User: The target is a DUF4440 domain-containing protein: MEAIRAAMDHLIDRATNYDIDALQSIYHDDFHTTLVAPDSTVTTFNKQEFIEHFRKQADAGKHQLNTWAEWHDFHILGDTGVSVLTRKHSGMNNQEMKLLCNIEWRFEDGRWQVLREAIFMQPLDS

The starting nanobody is: ELQLVESGGGLVQAGGSLTVSCAASGRTFSVLALGWSRQAPGKERELVAGIFPDGTTYYADTVKGRFTISRDNAKNTLYLQMNSLKPEDTAMYYCAALLIVSSTGAKPYWGQGTQVTVSG

Computed backbone of the complex, before any changes:
């Protein structure tokens, strides 16, 4: 349980510093993310697409990324793990958007790697 | 590949109304956080209205009660209805979008802008 939390803290730290090489190592080669809109519309990105979007953002100018996270749950079973957390992203003009994240982890090559993310966009807290 | 194209700007008398539109291309419209920013000459760009995928809206205090943001996911179109326009609303109005790509990644997009001029 501490290992998954540490791995997620490391991911947040490396991603918010635009460390593309670290992201290549943290994300499993079979990674995909699923973004779910409130109307249940789904958009999916594989690892290559995710990295390319991130690289293009870094090349176009690095906007400040939010490091905030709120943990809800996590479980480990053998070489698999699941974590549930809420993340914040800066929206337009620094308005914050919350993302409820279900993250599937796999222990492989001596480290925890992100295999899948399911991301549900949440309304702003008022 | 996401492109944003604004339209509907023009000249309008003080107290009048105008609707600006933003057409979006691509497959991701319904998952975008969307908004309108404006920039008057010599001023910094200001976000005047936003609408999130869940329909939650934001308005700057300077336009609250006068402007209404809306989205039509079927037409990939974002709208801003502007009522009770004032000369200080004169600005270039930009469509804005934010695409969330992961728990840690997001990418902003901007249109080219449409001019709104309020006279009188």
């Amino acid at each position: 349980m501490e290992a998954i939390r540490a791995a997620m803290d490391h991911l947040i730290d490396r991603a918010t510093n635009y460390d593309i090489d670290a992201l290549q190592s943290i994300y499993h080669d079979d990674f995909h993310t699923t973004l779910v809109a409130p109307d249940s519309t789904v958009t999916t990105f594989n690892k290559q697409e995710f990295i390319e979007h991130f690289r293009k953002q870094a090349d176009a100018g690095k906007h400040q990324l939010n490091t905030w996270a709120e943990w809800h749950d996590f479980h480990i079973l053998g070489d698999t793990g699941v974590s549930v957390l809420t993340r914040k992203h800066s929206g337009m003009n620094n308005q914050e958007m919350k993302l409820l994240c279900n993250i599937e982890w796999r222990f492989e090559d001596g480290r925890w790697q992100v295999l899948r993310e399911a991301i549900f966009m949440q309304p702003l807290d008022s | 590949e996401l492109q944003l194209v604004e339209s509907g700007g023009g000249l309008v008398q003080a107290g009048g109304s105008l609707t600006v539109s933003c057409a979006a291309s691509g497959r991701t419209f319904s998952v975008l956080a969307l908004g309108w920013s404006r920039q008057a000459p010599g001023k910094e760009r200001e976000l005047v209205a936003g609408i999130f995928p869940d329909g939650t809206t934001y308005y700057a205090d300077t336009v609250k009660g006068r402007f209404t943001i809306s989205r039509d996911n079927a037409k990939n179109t974002l709208y801003l209805q502007m009522n009770s326009l004032k000369p200080e609303d004169t600005a270039m109005y930009y469509c804005a979008a934010l695409l969330i790509v992961s728990s840690t990644g997001a990418k902003p997009y901007w249109g080219q802008g449409t001019q709104v001029t309020v006279s009188g």

Advisor: All structures and binding outcomes here are computed predictions, not assay measurements.

User: Suppose I introduce p.Tyr58Phe into the binder. What happens to binding?

Advisor: Predicted binding increases, and this mutant becomes the parent sequence. In CDR2, Tyr58 rests against target Gln95, whereas Phe58, lacking the hydroxyl, just grazes target Asn93. Elsewhere, binder Glu1 gains a salt bridge to target Lys56, and binder Arg27 a hydrogen bond to the target's Thr44 backbone. The local contacts alone don't explain the gain.

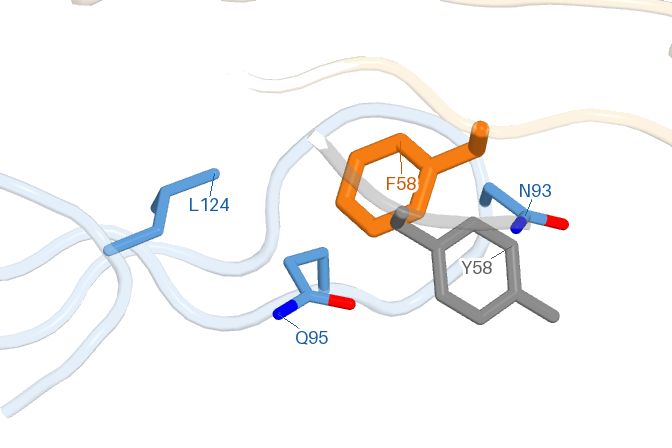
The p.Tyr58Phe site, with the old side chain gray, the new one orange, and target Asn93, Gln95 and Leu124 blue. Here and below, any dashes link polar atoms that lie close in one sampled model; the discussion ignores those that don't recur across predictions.

User: Will p.Ser103Lys let the binder engage the target more strongly?

Advisor: No, far less strongly, by prediction. Ser103 in CDR3 hydrogen-bonds to target Glu117 and, through its backbone, to target Arg87, His89 and Glu117. The mutant has no reliable pose; lysine is probably too long for this niche.

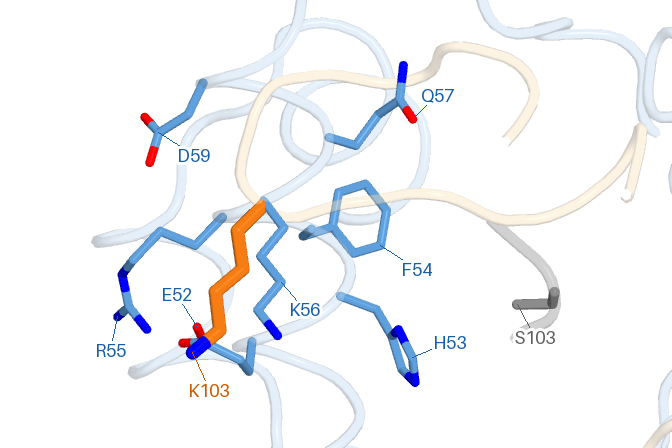
The p.Ser103Lys mutant overlaid on the parent's pose, with target His53, Phe54 and Gln57.

User: Any binding benefit from p.Ser102Trp with p.Pro108Lys?

Advisor: None, the pair is a predicted liability. In CDR3, Ser102 touches target Phe50, and Pro108 touches target Gln57 and His63. Added bulk or charge may disrupt that fit, but the new contacts are uncertain and neither mutation can be singled out.

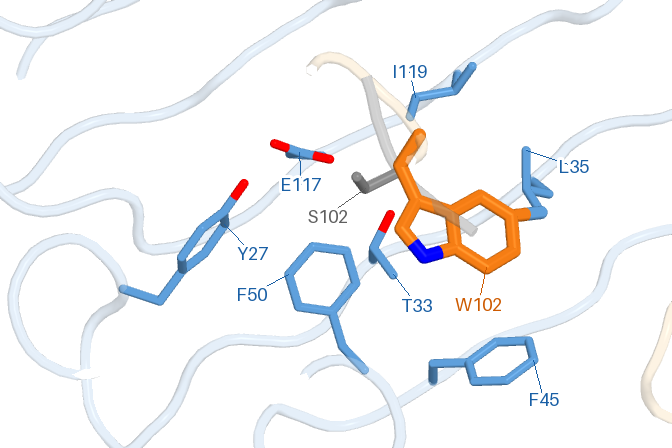
The p.Ser102Trp site with target Tyr27, Phe45 and Phe50.

User: Might the p.Gly105Tyr mutant be expected to bind more poorly?

Advisor: No, predicted binding is similar, so the parent sequence stays. Gly105 in CDR3 only brushes the target, while tyrosine lies against target His53, Phe54, Gln57 and Leu65. Nearby binder residues gain contacts too, but binder Leu47 and Asp54 lose some, perhaps cancelling the benefit.

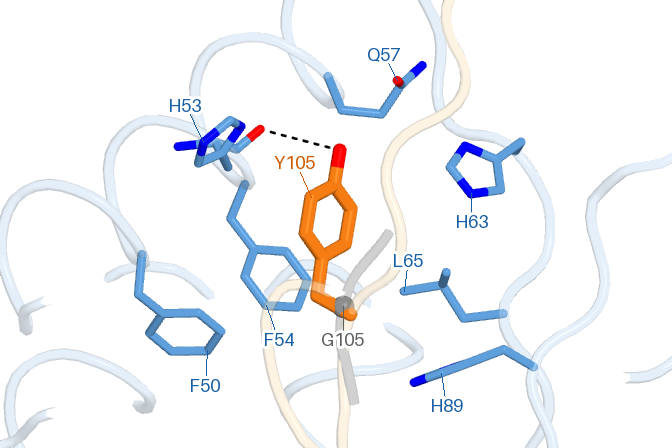
The p.Gly105Tyr site with target His53, Phe54, Gln57 and Leu65.

User: What happens to binding if I introduce p.Thr56Ile?

Advisor: Computed binding decreases. Thr56 in CDR2 leans on target Leu124. Isoleucine would seem to suit a leucine neighbour, but the mutant cannot be placed confidently, leaving the loss unexplained.

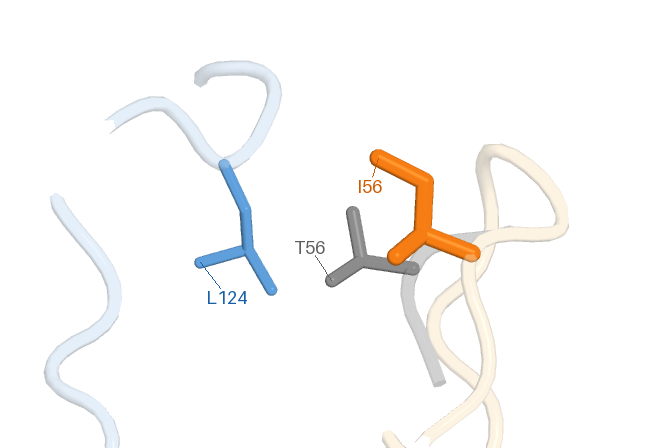
The p.Thr56Ile site with target Leu124.

User: Will p.Pro53Gly strengthen the binder's hold?

Advisor: No, a weaker hold is predicted. Pro53 in CDR2 sits against target Pro38 and Met121. The mutant's pose is uncertain, but glycine removes the packing ring and probably loosens the loop.

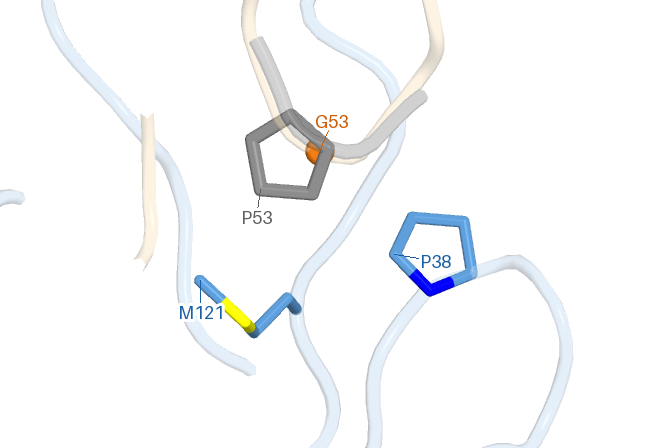
The p.Pro53Gly mutant overlaid on the parent's pose, with target Pro38 and Met121.

User: Any benefit from p.Asp54Val?

Advisor: None, it is expected to hurt binding. Asp54 in CDR2 touches target Pro38 and Pro123 and hydrogen-bonds to the target's Leu124 backbone. No dependable pose emerges, possibly because valine's side chain cannot make that bond.

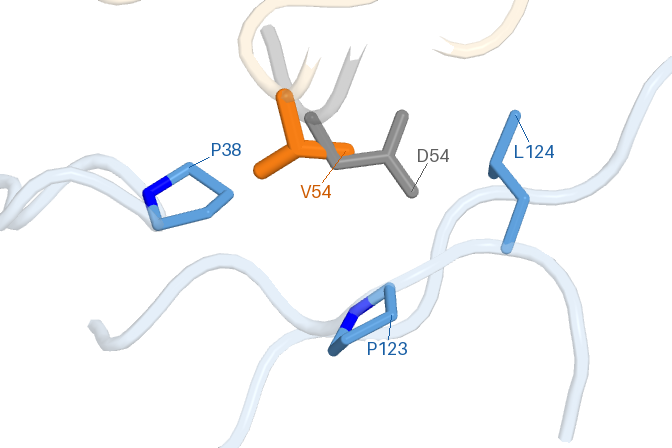
The p.Asp54Val mutant overlaid on the parent's pose, with target Pro38, Pro123 and Leu124.

User: Might p.Pro53Leu bind more poorly?

Advisor: Yes, far poorer binding is expected, with no trustworthy pose. Leucine is hydrophobic enough for target Pro38 and Met121, so this result and glycine's suggest that proline's compact, rigid ring is what matters.

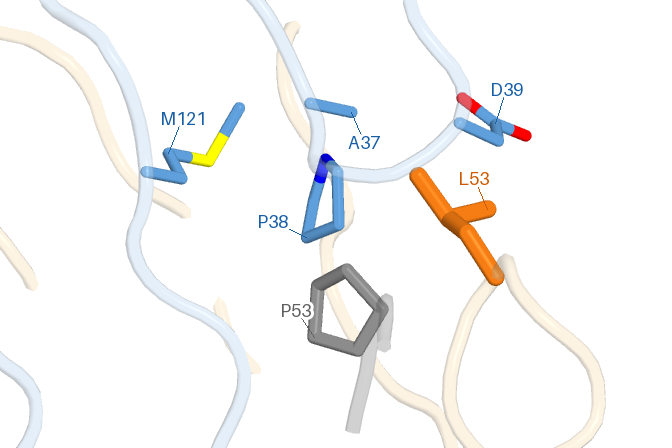
The p.Pro53Leu site with target Ala37, Pro38 and Met121.

User: Suppose I combine p.Asp54Arg and p.Leu98Asn. What happens?

Advisor: Predicted binding decreases. Arginine reverses the charge beside target Pro123 and Leu124, while asparagine puts a polar group where CDR3's Leu98 covers target Gly91. The new contacts are unresolved, and either mutation could be responsible.

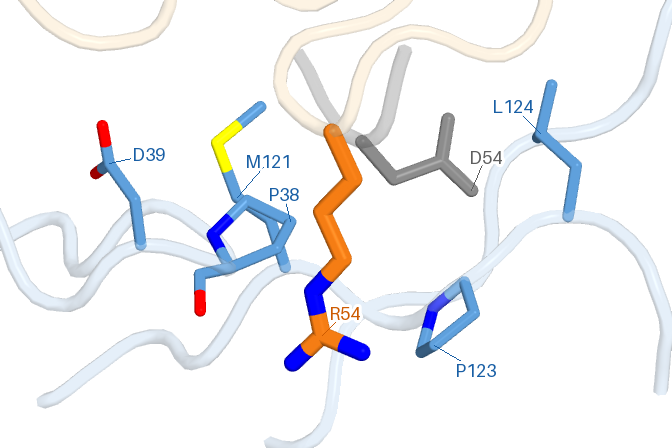
The p.Asp54Arg site overlaid on the parent's pose, with target Pro38, Pro123 and Leu124.

User: Will p.Thr104Arg make the binder engage more strongly?

Advisor: No, much less strongly in the prediction. Thr104 in CDR3 nestles against the target's helical Ile12 and Ala15. A long, charged arginine probably fits this nonpolar patch badly, though its placement is uncertain.

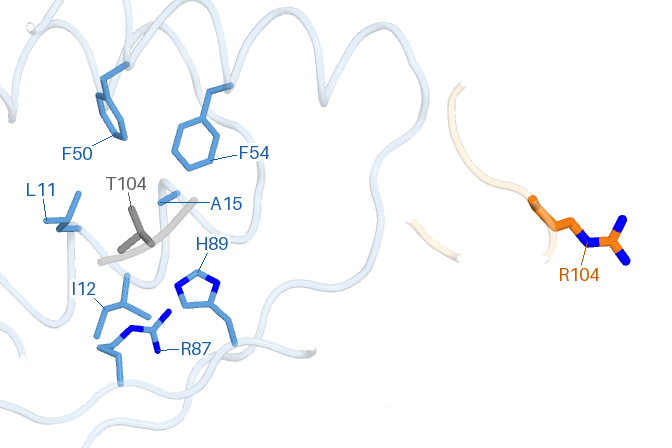
The p.Thr104Arg mutant overlaid on the parent's pose, with target Leu11, Ile12 and Ala15.

User: Any gain from p.Asp54Ser?

Advisor: None, it is a predicted liability, without a reliable pose. Serine is polar but may be too short to reach the target's Leu124 backbone. Taken with valine, this suggests aspartate's shape or charge matters.

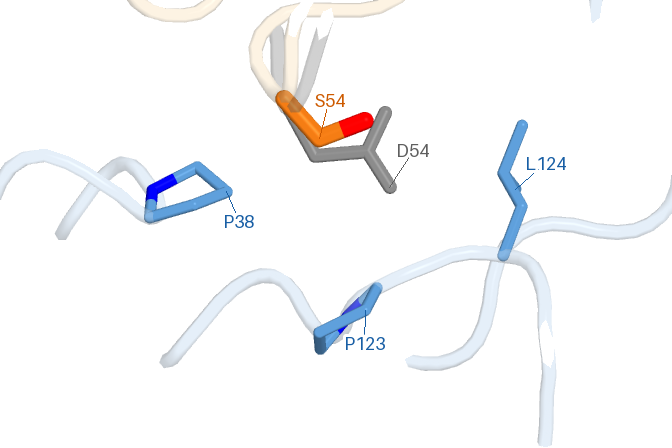
The p.Asp54Ser mutant overlaid on the parent's pose, with target Pro38, Pro123 and Leu124.

User: Should I expect poorer binding from p.Ile100Gln?

Advisor: Yes, poorer binding is predicted. Ile100 in CDR3 sits among target Leu35, His89, Met97 and Leu99. The mutant's arrangement is unclear, but burying an amide in this largely hydrophobic pocket is probably costly.

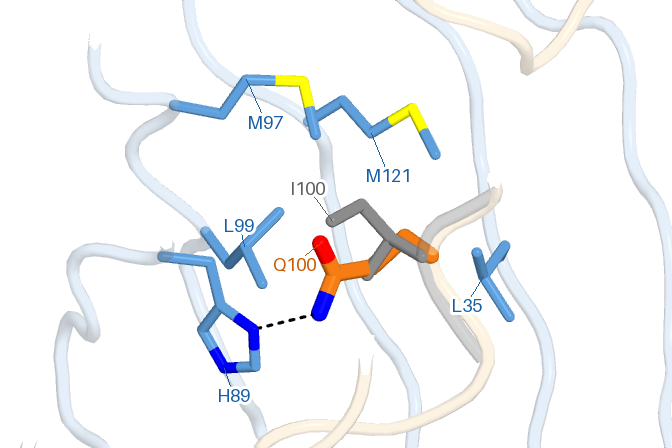
The p.Ile100Gln site with target Leu35, His89, Met97 and Leu99.

User: What happens if I introduce p.Thr28Arg with p.Ala106Pro?

Advisor: Computed binding drops sharply. Thr28 in CDR1 contacts target Phe45, and Ala106 in CDR3 skims target Gln57 and His89. Arginine may crowd the interface or proline distort the loop, but there is no credible pose and their effects cannot be separated.

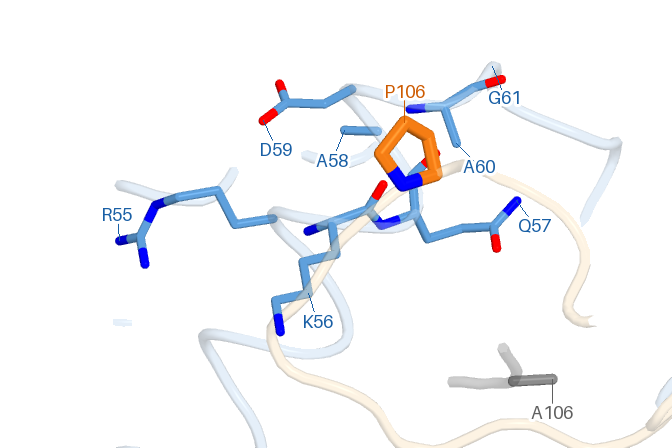
The p.Ala106Pro site overlaid on the parent's pose, with target Lys56, Gln57 and Ala58.

User: Will p.Phe52Tyr give stronger engagement?

Advisor: Yes, stronger engagement is predicted, and this becomes the parent sequence. The CDR2 ring keeps its contacts with target Gln95, Met97 and Leu124 and adds hydrogen bonds to target Asn93 and the Met92 backbone. The hydroxyl likely helps by finding polar partners without sacrificing packing.

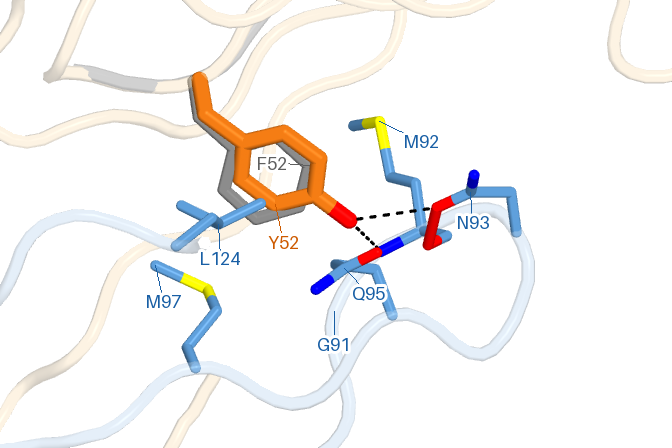
The p.Phe52Tyr site with target Met92, Asn93, Gln95 and Met97.

User: Any benefit from p.Tyr52His with p.Ser103Ala?

Advisor: None, the pair is a large predicted liability. Binder His52 trades tyrosine's hydrogen bonds for one to target Gln95. Binder Ala103 retains backbone bonding but loses the side-chain bond to target Glu117, and binder Ala33 leaves target Met97. The lost hydroxyls plausibly matter, though neither is tested alone here.

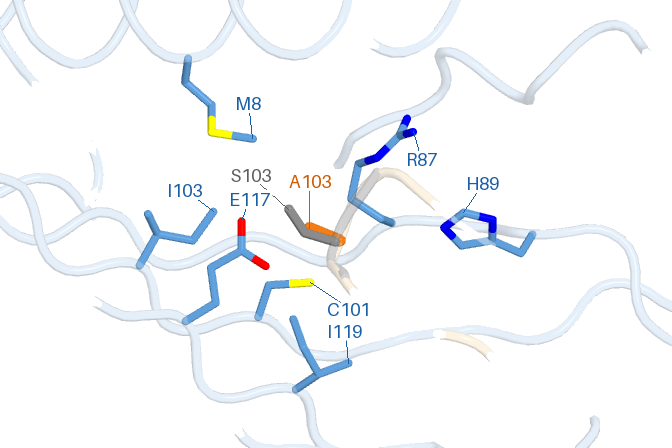
The p.Ser103Ala site with target Arg87, His89, Cys101 and Glu117.

User: Might p.Lys107Ala bind more poorly?

Advisor: No, it is expected to bind better, and becomes the parent sequence. Lys107 in CDR3 touches target His53 and Lys56; alanine keeps only the histidine contact. Removing a positive charge beside the target's lysine may relieve repulsion, outweighing the contacts that binder Val31 and Ala33 lose with target Leu35 and Met97.

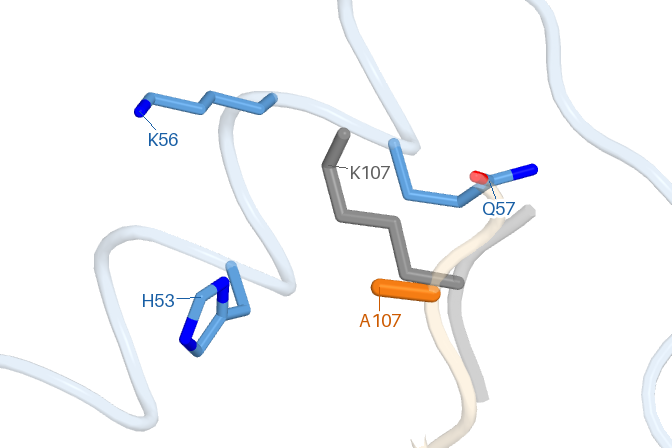
The p.Lys107Ala site with target His53, Lys56 and Gln57.

User: Suppose I add p.Ser30His and p.Pro108Leu. What happens to binding?

Advisor: Predicted binding increases, and both join the parent sequence. His30 in CDR1 keeps serine's contact with target Thr41 and adds a hydrogen bond to the target's Val42 backbone. In CDR3, Leu108 replaces proline's packing against target Gln57 with a backbone hydrogen bond, possibly using the NH that proline lacks. Binder Val31 also regains target Leu35. Neither mutation can take sole credit.

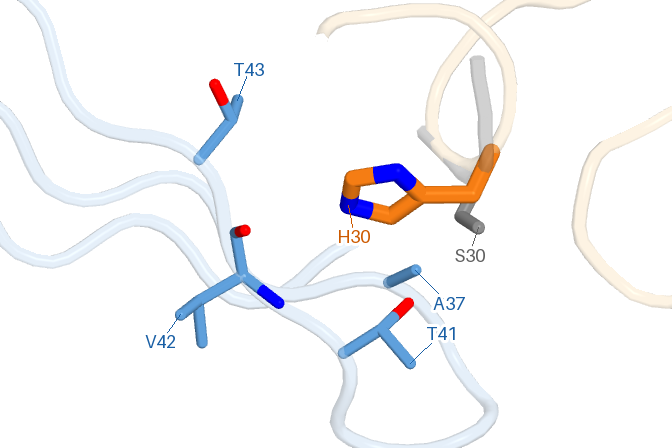
The p.Ser30His site with target Thr41, Val42 and Thr43.

User: Which design ranks best overall?

Advisor: The one carrying p.Ser30His, p.Phe52Tyr, p.Tyr58Phe, p.Lys107Ala and p.Pro108Leu. Its interface is confidently modelled, and its predicted binding is far better than the starting nanobody's.

Its sequence is: ELQLVESGGGLVQAGGSLTVSCAASGRTFHVLALGWSRQAPGKERELVAGIYPDGTTFYADTVKGRFTISRDNAKNTLYLQMNSLKPEDTAMYYCAALLIVSSTGAALYWGQGTQVTVSG

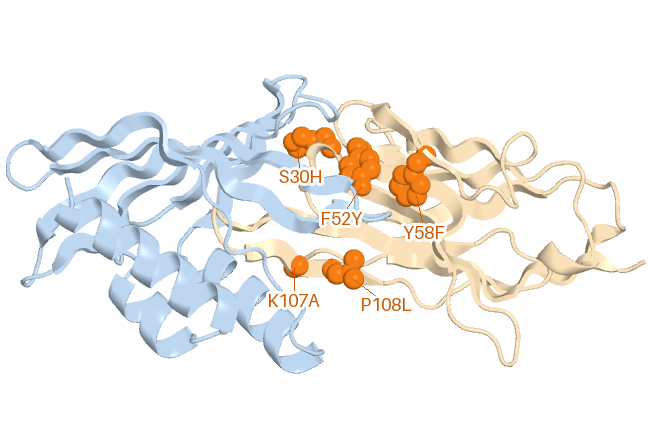
The whole final complex, with the target pale blue, the binder pale orange and side chains that differ from the start as orange spheres.

User: What does this target want from a binder?

Advisor: In the binder's CDR3, the predictions favor hydrophobic Ile100 in the target's Leu35, Met97 and Leu99 pocket, small Ser103 bonding to target Glu117, and compact Thr104 against target Ile12 and Ala15. Beside target Lys56, they prefer neutral Ala107 to lysine.

In CDR2, they favor Tyr52 for combined packing and hydrogen bonding, rigid Pro53, Asp54 and Thr56 at target Leu124, and Phe58 over tyrosine. Binder His30 and Leu108 are favored as a pair.

They argue against long, charged side chains at binder positions 103 and 104, a polar one at 100, and replacing Pro53 or Asp54. Extra contact alone, as with binder Tyr105, does not guarantee better predicted binding.